The target was a YopX protein domain-containing protein from Bacteroidota, possibly a single domain of it. Its binding site lay across several strands and their neighbouring loops, a surface of mixed acidic, basic and hydrophobic side chains.

Target sequence: MTPRFKVDFNEWLEDDIVLFSQSDVRKDVYGNEHFLTEGLRIEICEIDYDEAGNRDDLWASGYVTVCNIPNFAYVKWCCKIDNKEVKHIGKAAY

Starting antibody Fv: VH: QVQLQQSGPRLVRPSQTLSLTCAISGDSIDNPFIYWSWIRQSPSRGLEWLGRTGLFTYRTDDYAVSVKSRITVNPDTSRNQFTLQLNSVTPEDTALYYCARDVNSYVLGEKYFDYWGQGTLVTVSS VL: QSALTQPASVSGSPGQSITISCTGTSSDVDYLDYVSWYQQHPDKAPKVLLYEVSKRPSGVSSRFSGSKSGNTASLTISGLQAEDQADYHCSSYPSTHRLVFGGGTKLTVL

Predicted starting complex, target first:
């Protein structure tokens, strides 16, 4: 099962890179810790709302990769998003 | 040292547009982890975040729902400042208005206003 | 509605500890991971005391501490002093881009 993590999609770089973690360990949305390595398959999500105020969460799939962005050197890990695609998934359960 | 200096009129008539300016020194308006926000305060509603501008633009919901139809927050990179424009004001828009530097990064865990302008009391009255 | 609820006022004597609560109306407790607290003296802009529940910016006294449990965040002021008399505001994000403030709490030092 692919682990799912909360992110802020506004922390988006270079078309398909989202900032992910300062450290080598991160908890998923269920509270389970994961050791981060290059190529680890993950899902990323963010709680969001539509204009009517209904839950309309953001979701993407991708993999963990080393961030190599000069202005963000203190962020070690990024998520590279598959096909540059972010989806709306309503209210995500976890 | 970051400083935010506000300017703009203190009396605005109903149905007019409220316009305020916040000049930034000690930082750049295009700092990528910083949003630049407007916040107002009144006795009846307390502190109320209104909206912001910033370089991260994936999402477009940078305005509070209560004012979204009337508000614009614009950067001015050449002058290192940003403005609030609130259209069609009523006496209920009477408040003390602040601009603030909004440190806002999820991955860094930093979500707070670290520097505030001096405040501008705007009265909306005939 | 998804406003943060604070008591309207609290009071304490010099040297005591007091706690100010900030309760969300949502069961989405992750939003309380980004609770910030602000102190505001009369005629002054708010000043940040804590962010991310319990982290203190440089220059903020260790007398100010924060915690959360369930849907409630708390600011504790130990060793209460006369200059602590002020309004206190909590804030949080129901989503990463929607900021809300609590109604504010007036602290009186008796």

All structures and binding effects described here were computed, and none was measured. Residues were numbered sequentially along each chain, not by an antibody scheme.

Trial 1 changed heavy-chain R to H at position 59 and Y to D at position 106. The pair was inferior by the score, so the start remained the running best. R59 in CDR-H2 had formed salt bridges with target E46 and D48, while Y106 in CDR-H3 had rested against target K6, V7 and D8. The variant could not be placed reliably, so loss of these interactions was only a possible cause.

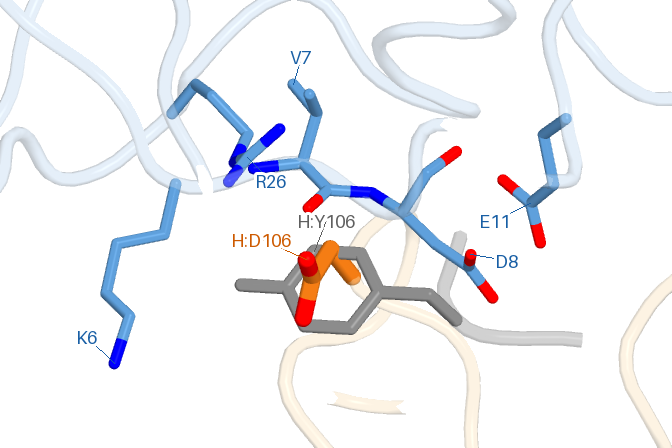
Heavy-chain Y to D at position 106, with the old side chain gray, the new one orange, and target K6, V7, D8 and E11 blue. In every panel, a dashed line is a polar contact in that particular model; the text follows the consensus of the predictions, so the two can differ.

Trial 2 combined heavy-chain V to K at position 107 with light-chain R to K at position 98. It gave a large predicted loss and was dropped. V107 had sat among target L19, F20, S21 and V75, and R98 had lain against target Y49. No dependable pose emerged, but putting a charge into the largely hydrophobic surroundings of V107 seemed the likelier problem.

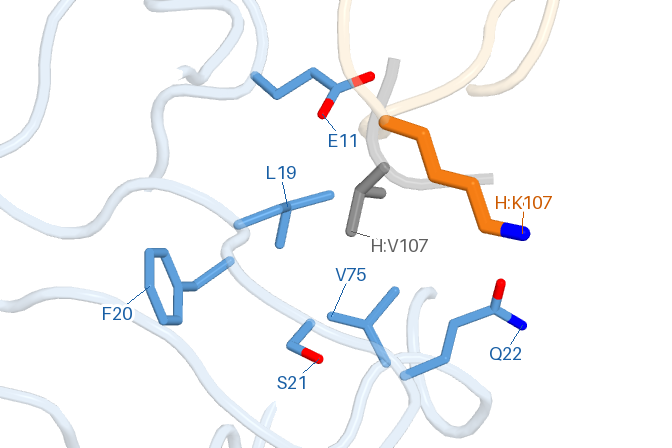
Heavy-chain V to K at position 107, overlaid on the earlier pose beside target L19, F20, S21 and V75.

Trial 3 made heavy-chain G to Q at position 109 and light-chain P to V at position 94. It came out ahead in the prediction and became the running best. Glycine had made no lasting contact, whereas the glutamine amide reached the backbone of target V25 and hydrogen-bonded to it. Light-chain V94, like the proline, only grazed the target. The pose shifted, giving heavy-chain V107 a backbone-to-backbone hydrogen bond with target Q22. This trial alone could not divide the credit between the changes.

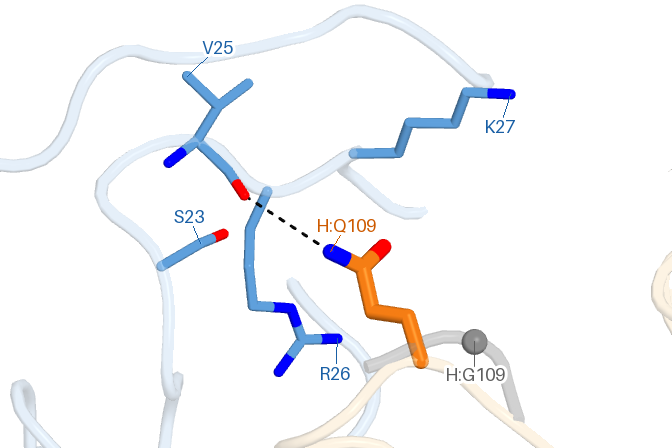
Heavy-chain G to Q at position 109 near target V25, R26 and K27, with the old binder overlaid on the new pose.

In trial 4, heavy-chain Y to K at position 106 and V to L at position 107 produced a predicted loss, and neither was kept. Lysine gave up the tyrosine's contacts with target K6 and V7. Leucine kept the valine's neighbours but, in a shifted pose, lost the backbone bond to target Q22. Its extra length may have held the two backbones apart.

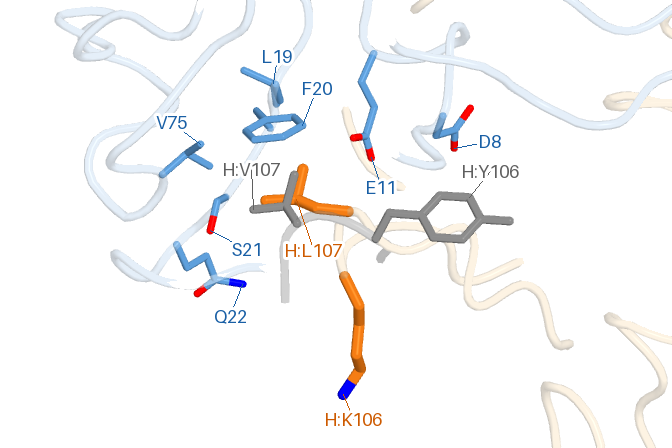
Heavy-chain V to L at position 107 and Y to K at position 106, with target D8, L19, F20, Q22 and V75.

Trial 5 paired heavy-chain F to N at position 56 with light-chain R to Y at position 98. The variant came out behind in the prediction and was set aside. The F56 ring had contacted target N10, E11, L13, L19 and F72, while the small, polar asparagine merely brushed F72. Neither residue at light-chain position 98 engaged the target steadily, which pointed to the lost hydrophobic cover as the probable cause.

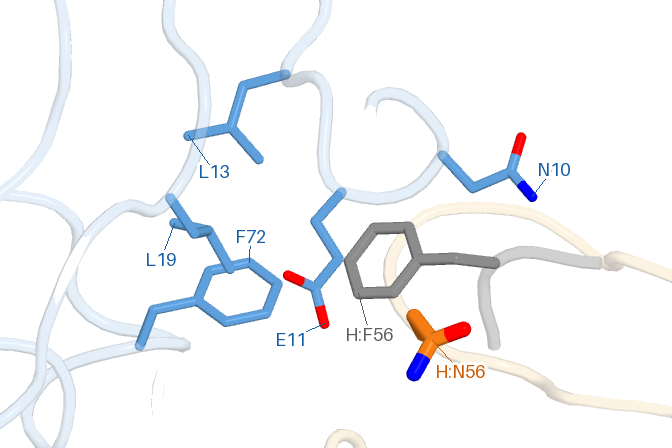
Heavy-chain F to N at position 56, with target N10, E11, L13, L19 and F72.

Trial 6 introduced heavy-chain V to Q at position 107 and light-chain D to E at position 28. By the score it was inferior, and the running best stood. Glutamine preserved the backbone bond to target Q22 but no longer contacted target L19 or V75. Light-chain E28, despite its unchanged charge, lost the salt bridges that D28 had made with target R55 and K91. Either loss could have mattered.

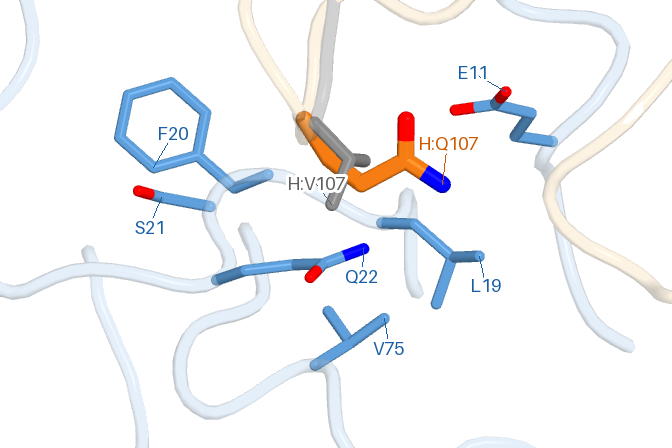
Heavy-chain V to Q at position 107, with target L19, F20, S21, Q22 and V75.

Trial 7 changed heavy-chain T to L at position 57 and F to L at position 113. The result was a predicted gain, and both were carried forward. Neither position held a steady target contact before or after. Elsewhere, light-chain T96 gained a hydrogen bond to target E46, and light-chain H97 lost one to target D8. The contacts did not explain the gain, although an indirect effect on loop shape was possible.

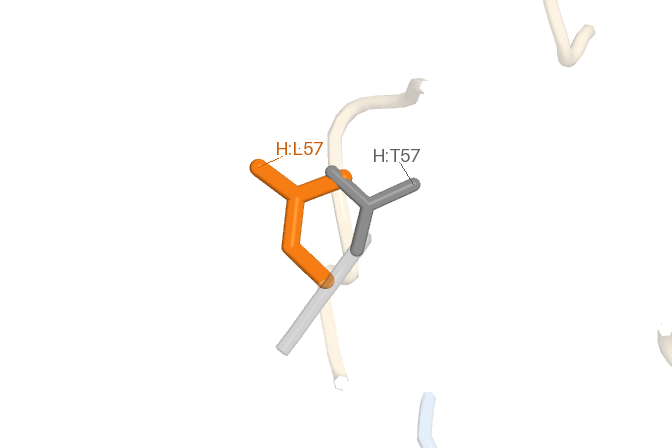
Heavy-chain T to L at position 57, with no target residue near enough to draw.

Trial 8, light-chain H to N at position 97, finished about level in the prediction and was not adopted. Histidine had hydrogen-bonded to target N10, which asparagine only skimmed. That bond therefore appeared to contribute little.

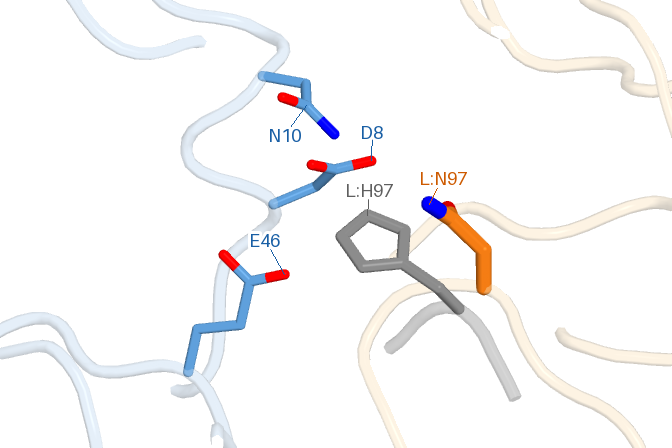
Light-chain H to N at position 97, with target D8, N10 and E46.

Trial 9 changed light-chain T to D at position 96. This brought a predicted loss, and threonine stayed. It had fitted against target D8 and E46 and hydrogen-bonded to E46. Aspartate still touched E46, but replaced a hydroxyl donor with a negative charge beside the target's carboxylate. With no other change involved, repulsion and the missing bond were the natural reading.

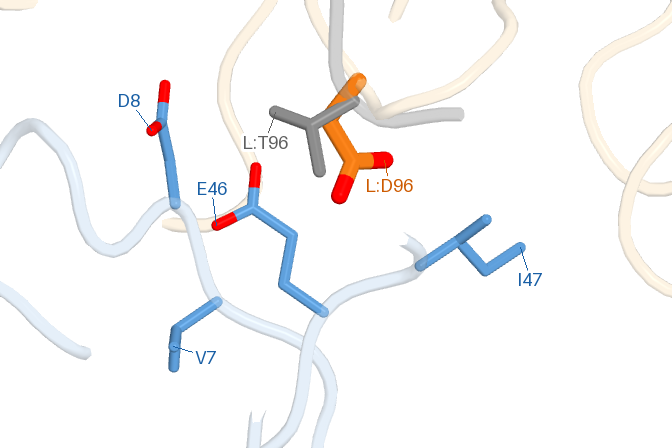
Light-chain T to D at position 96, with target V7, D8, E46 and I47.

Trial 10 made heavy-chain N to K at position 31 and Y to E at position 106. It roughly tied by the score, leaving the running best in place. Position 31 had no stable contact in either form. In a shifted pose, glutamate lay against target K6, V7 and D8 as tyrosine had, and its backbone hydrogen-bonded to target E11. A ring thus seemed dispensable here, and negative charge at heavy-chain position 106 looked insufficient to explain trial 1.

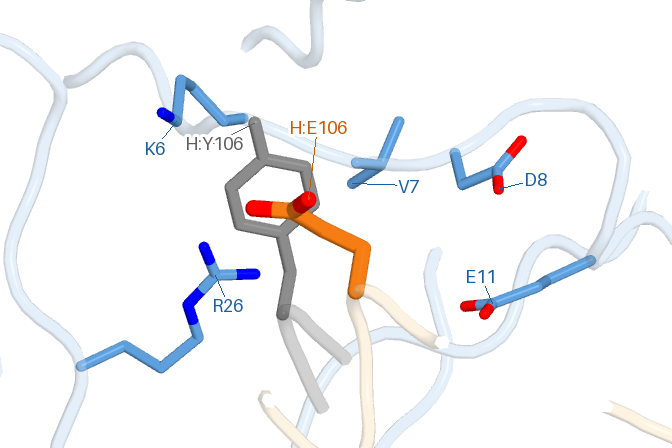
Heavy-chain Y to E at position 106, with target K6, V7, D8 and E11.

In trial 11, heavy-chain Q to Y at position 109 came out behind in the prediction and was discarded. Glutamine had hydrogen-bonded to the backbone of target V25 and leaned on target R26. Tyrosine traded both for contact with target K27, suggesting that a rigid ring fitted this stretch less well than a flexible amide.

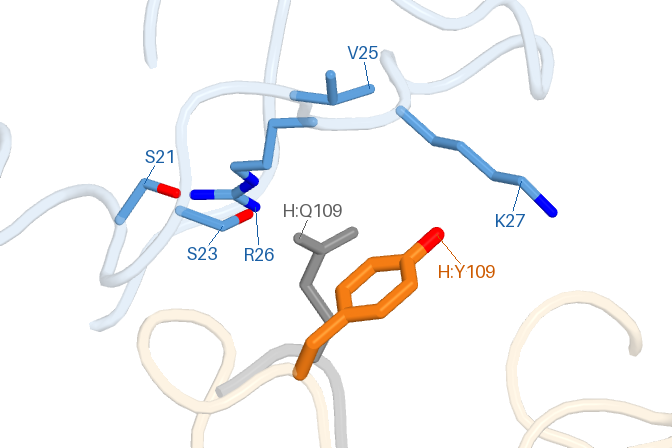
Heavy-chain Q to Y at position 109, with target V25, R26 and K27.

Trial 12 combined heavy-chain L to S at position 108 and Q to L at position 109. It was far inferior by the score and went no further. Serine retained little of the leucine's contact with target Q22. The new L109 had no polar side-chain group to bond with target V25 and scarcely reached target R26. Loosening adjacent CDR-H3 contacts together may have accounted for the size of the loss.

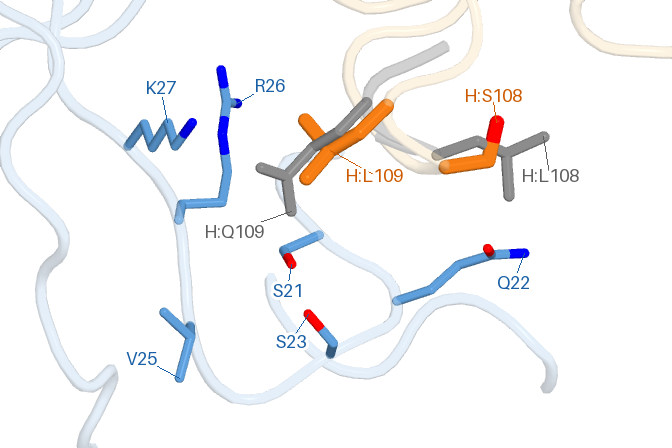
Heavy-chain L to S at position 108 and Q to L at position 109, with target Q22, V25 and R26.

Trial 13 changed light-chain V to P at position 94, restoring the starting residue. It was superior by the score and became the running best. The valine's backbone had by then formed a hydrogen bond to target Y49, while proline only lightly touched target I47 and Y49, so local contacts did not explain the result. Heavy-chain L57, however, now settled against target E11, L13 and F72. Proline may have stiffened CDR-L3 and altered how the Fv sat. The result also hinted that heavy-chain Q109 had supplied the gain in trial 3, though the background differed.

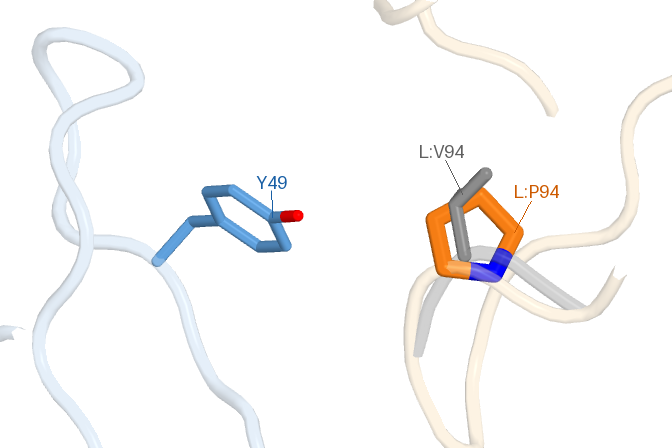
Light-chain V to P at position 94, with target Y49.

Trial 14 made heavy-chain V to L at position 107 and Q to D at position 109. A large predicted loss followed, and both were dropped. As in trial 4, leucine stayed among target L19, F20, S21 and V75 but lost the backbone bond to target Q22. Aspartate gave up the contact with target R26 despite its opposite charge, perhaps because it was too short. Heavy-chain F33 also came away from target E11, L19 and V75.

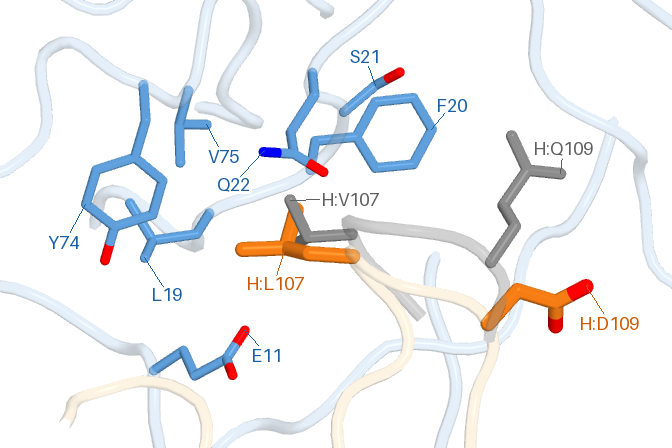
Heavy-chain V to L at position 107 and Q to D at position 109, with target L19, F20, S21, Q22 and V75.

Trial 15 paired heavy-chain F to I at position 56 with light-chain D to I at position 30. It came out behind in the prediction and was not kept. I56 lost target L19 and only grazed target E11 and F72, so hydrophobicity apparently did not replace the ring's reach. D30 had made a salt bridge with target R55 and a backbone hydrogen bond to target K6. I30 lost both, while keeping contact with target Y94 and adding target I47. The effects of the two changes could not be separated.

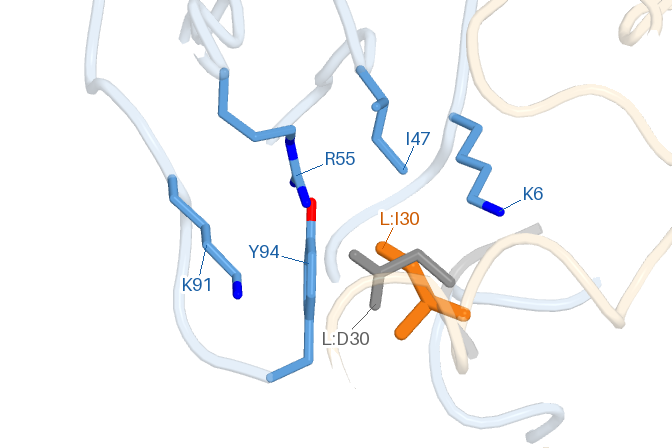
Light-chain D to I at position 30, with target K6, I47, R55 and Y94.

The overall best was the design from trial 13, far ahead of the start in the prediction and with a confidently modelled interface. It carried heavy-chain T to L at position 57, G to Q at position 109 and F to L at position 113, with the light chain as it began.

Final design: VH: QVQLQQSGPRLVRPSQTLSLTCAISGDSIDNPFIYWSWIRQSPSRGLEWLGRTGLFLYRTDDYAVSVKSRITVNPDTSRNQFTLQLNSVTPEDTALYYCARDVNSYVLQEKYLDYWGQGTLVTVSS VL: QSALTQPASVSGSPGQSITISCTGTSSDVDYLDYVSWYQQHPDKAPKVLLYEVSKRPSGVSSRFSGSKSGNTASLTISGLQAEDQADYHCSSYPSTHRLVFGGGTKLTVL

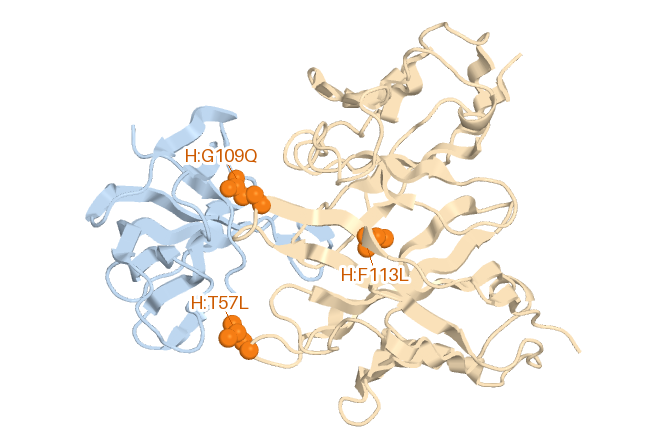
The final complex, with the target pale blue, the binder pale orange, and side chains that differ from the start as orange spheres.

The predictions favored a compact hydrophobic residue at heavy-chain position 107, where valine met target L19, F20 and V75 while its backbone bonded to target Q22. Beside it they favored heavy-chain L108 against target Q22 and a long, neutral amide at position 109 against target R26. The target patch around L13, L19, F72 and Y74 was covered by aromatic heavy-chain F33 and F56 together with aliphatic L57. In the light chain, the preferred residues were a hydroxyl donor at position 96 for target E46, aspartate at 30 for target R55, and proline at 94. Heavy-chain position 106 and light-chain position 97 showed some tolerance.

The clearest things to avoid, each a predicted loss on its own, were an acid at light-chain position 96 and tyrosine at heavy-chain position 109. Evidence from paired changes also weighed against longer or polar residues at heavy-chain position 107, leucine or aspartate at 109, and removal of the ring at 56.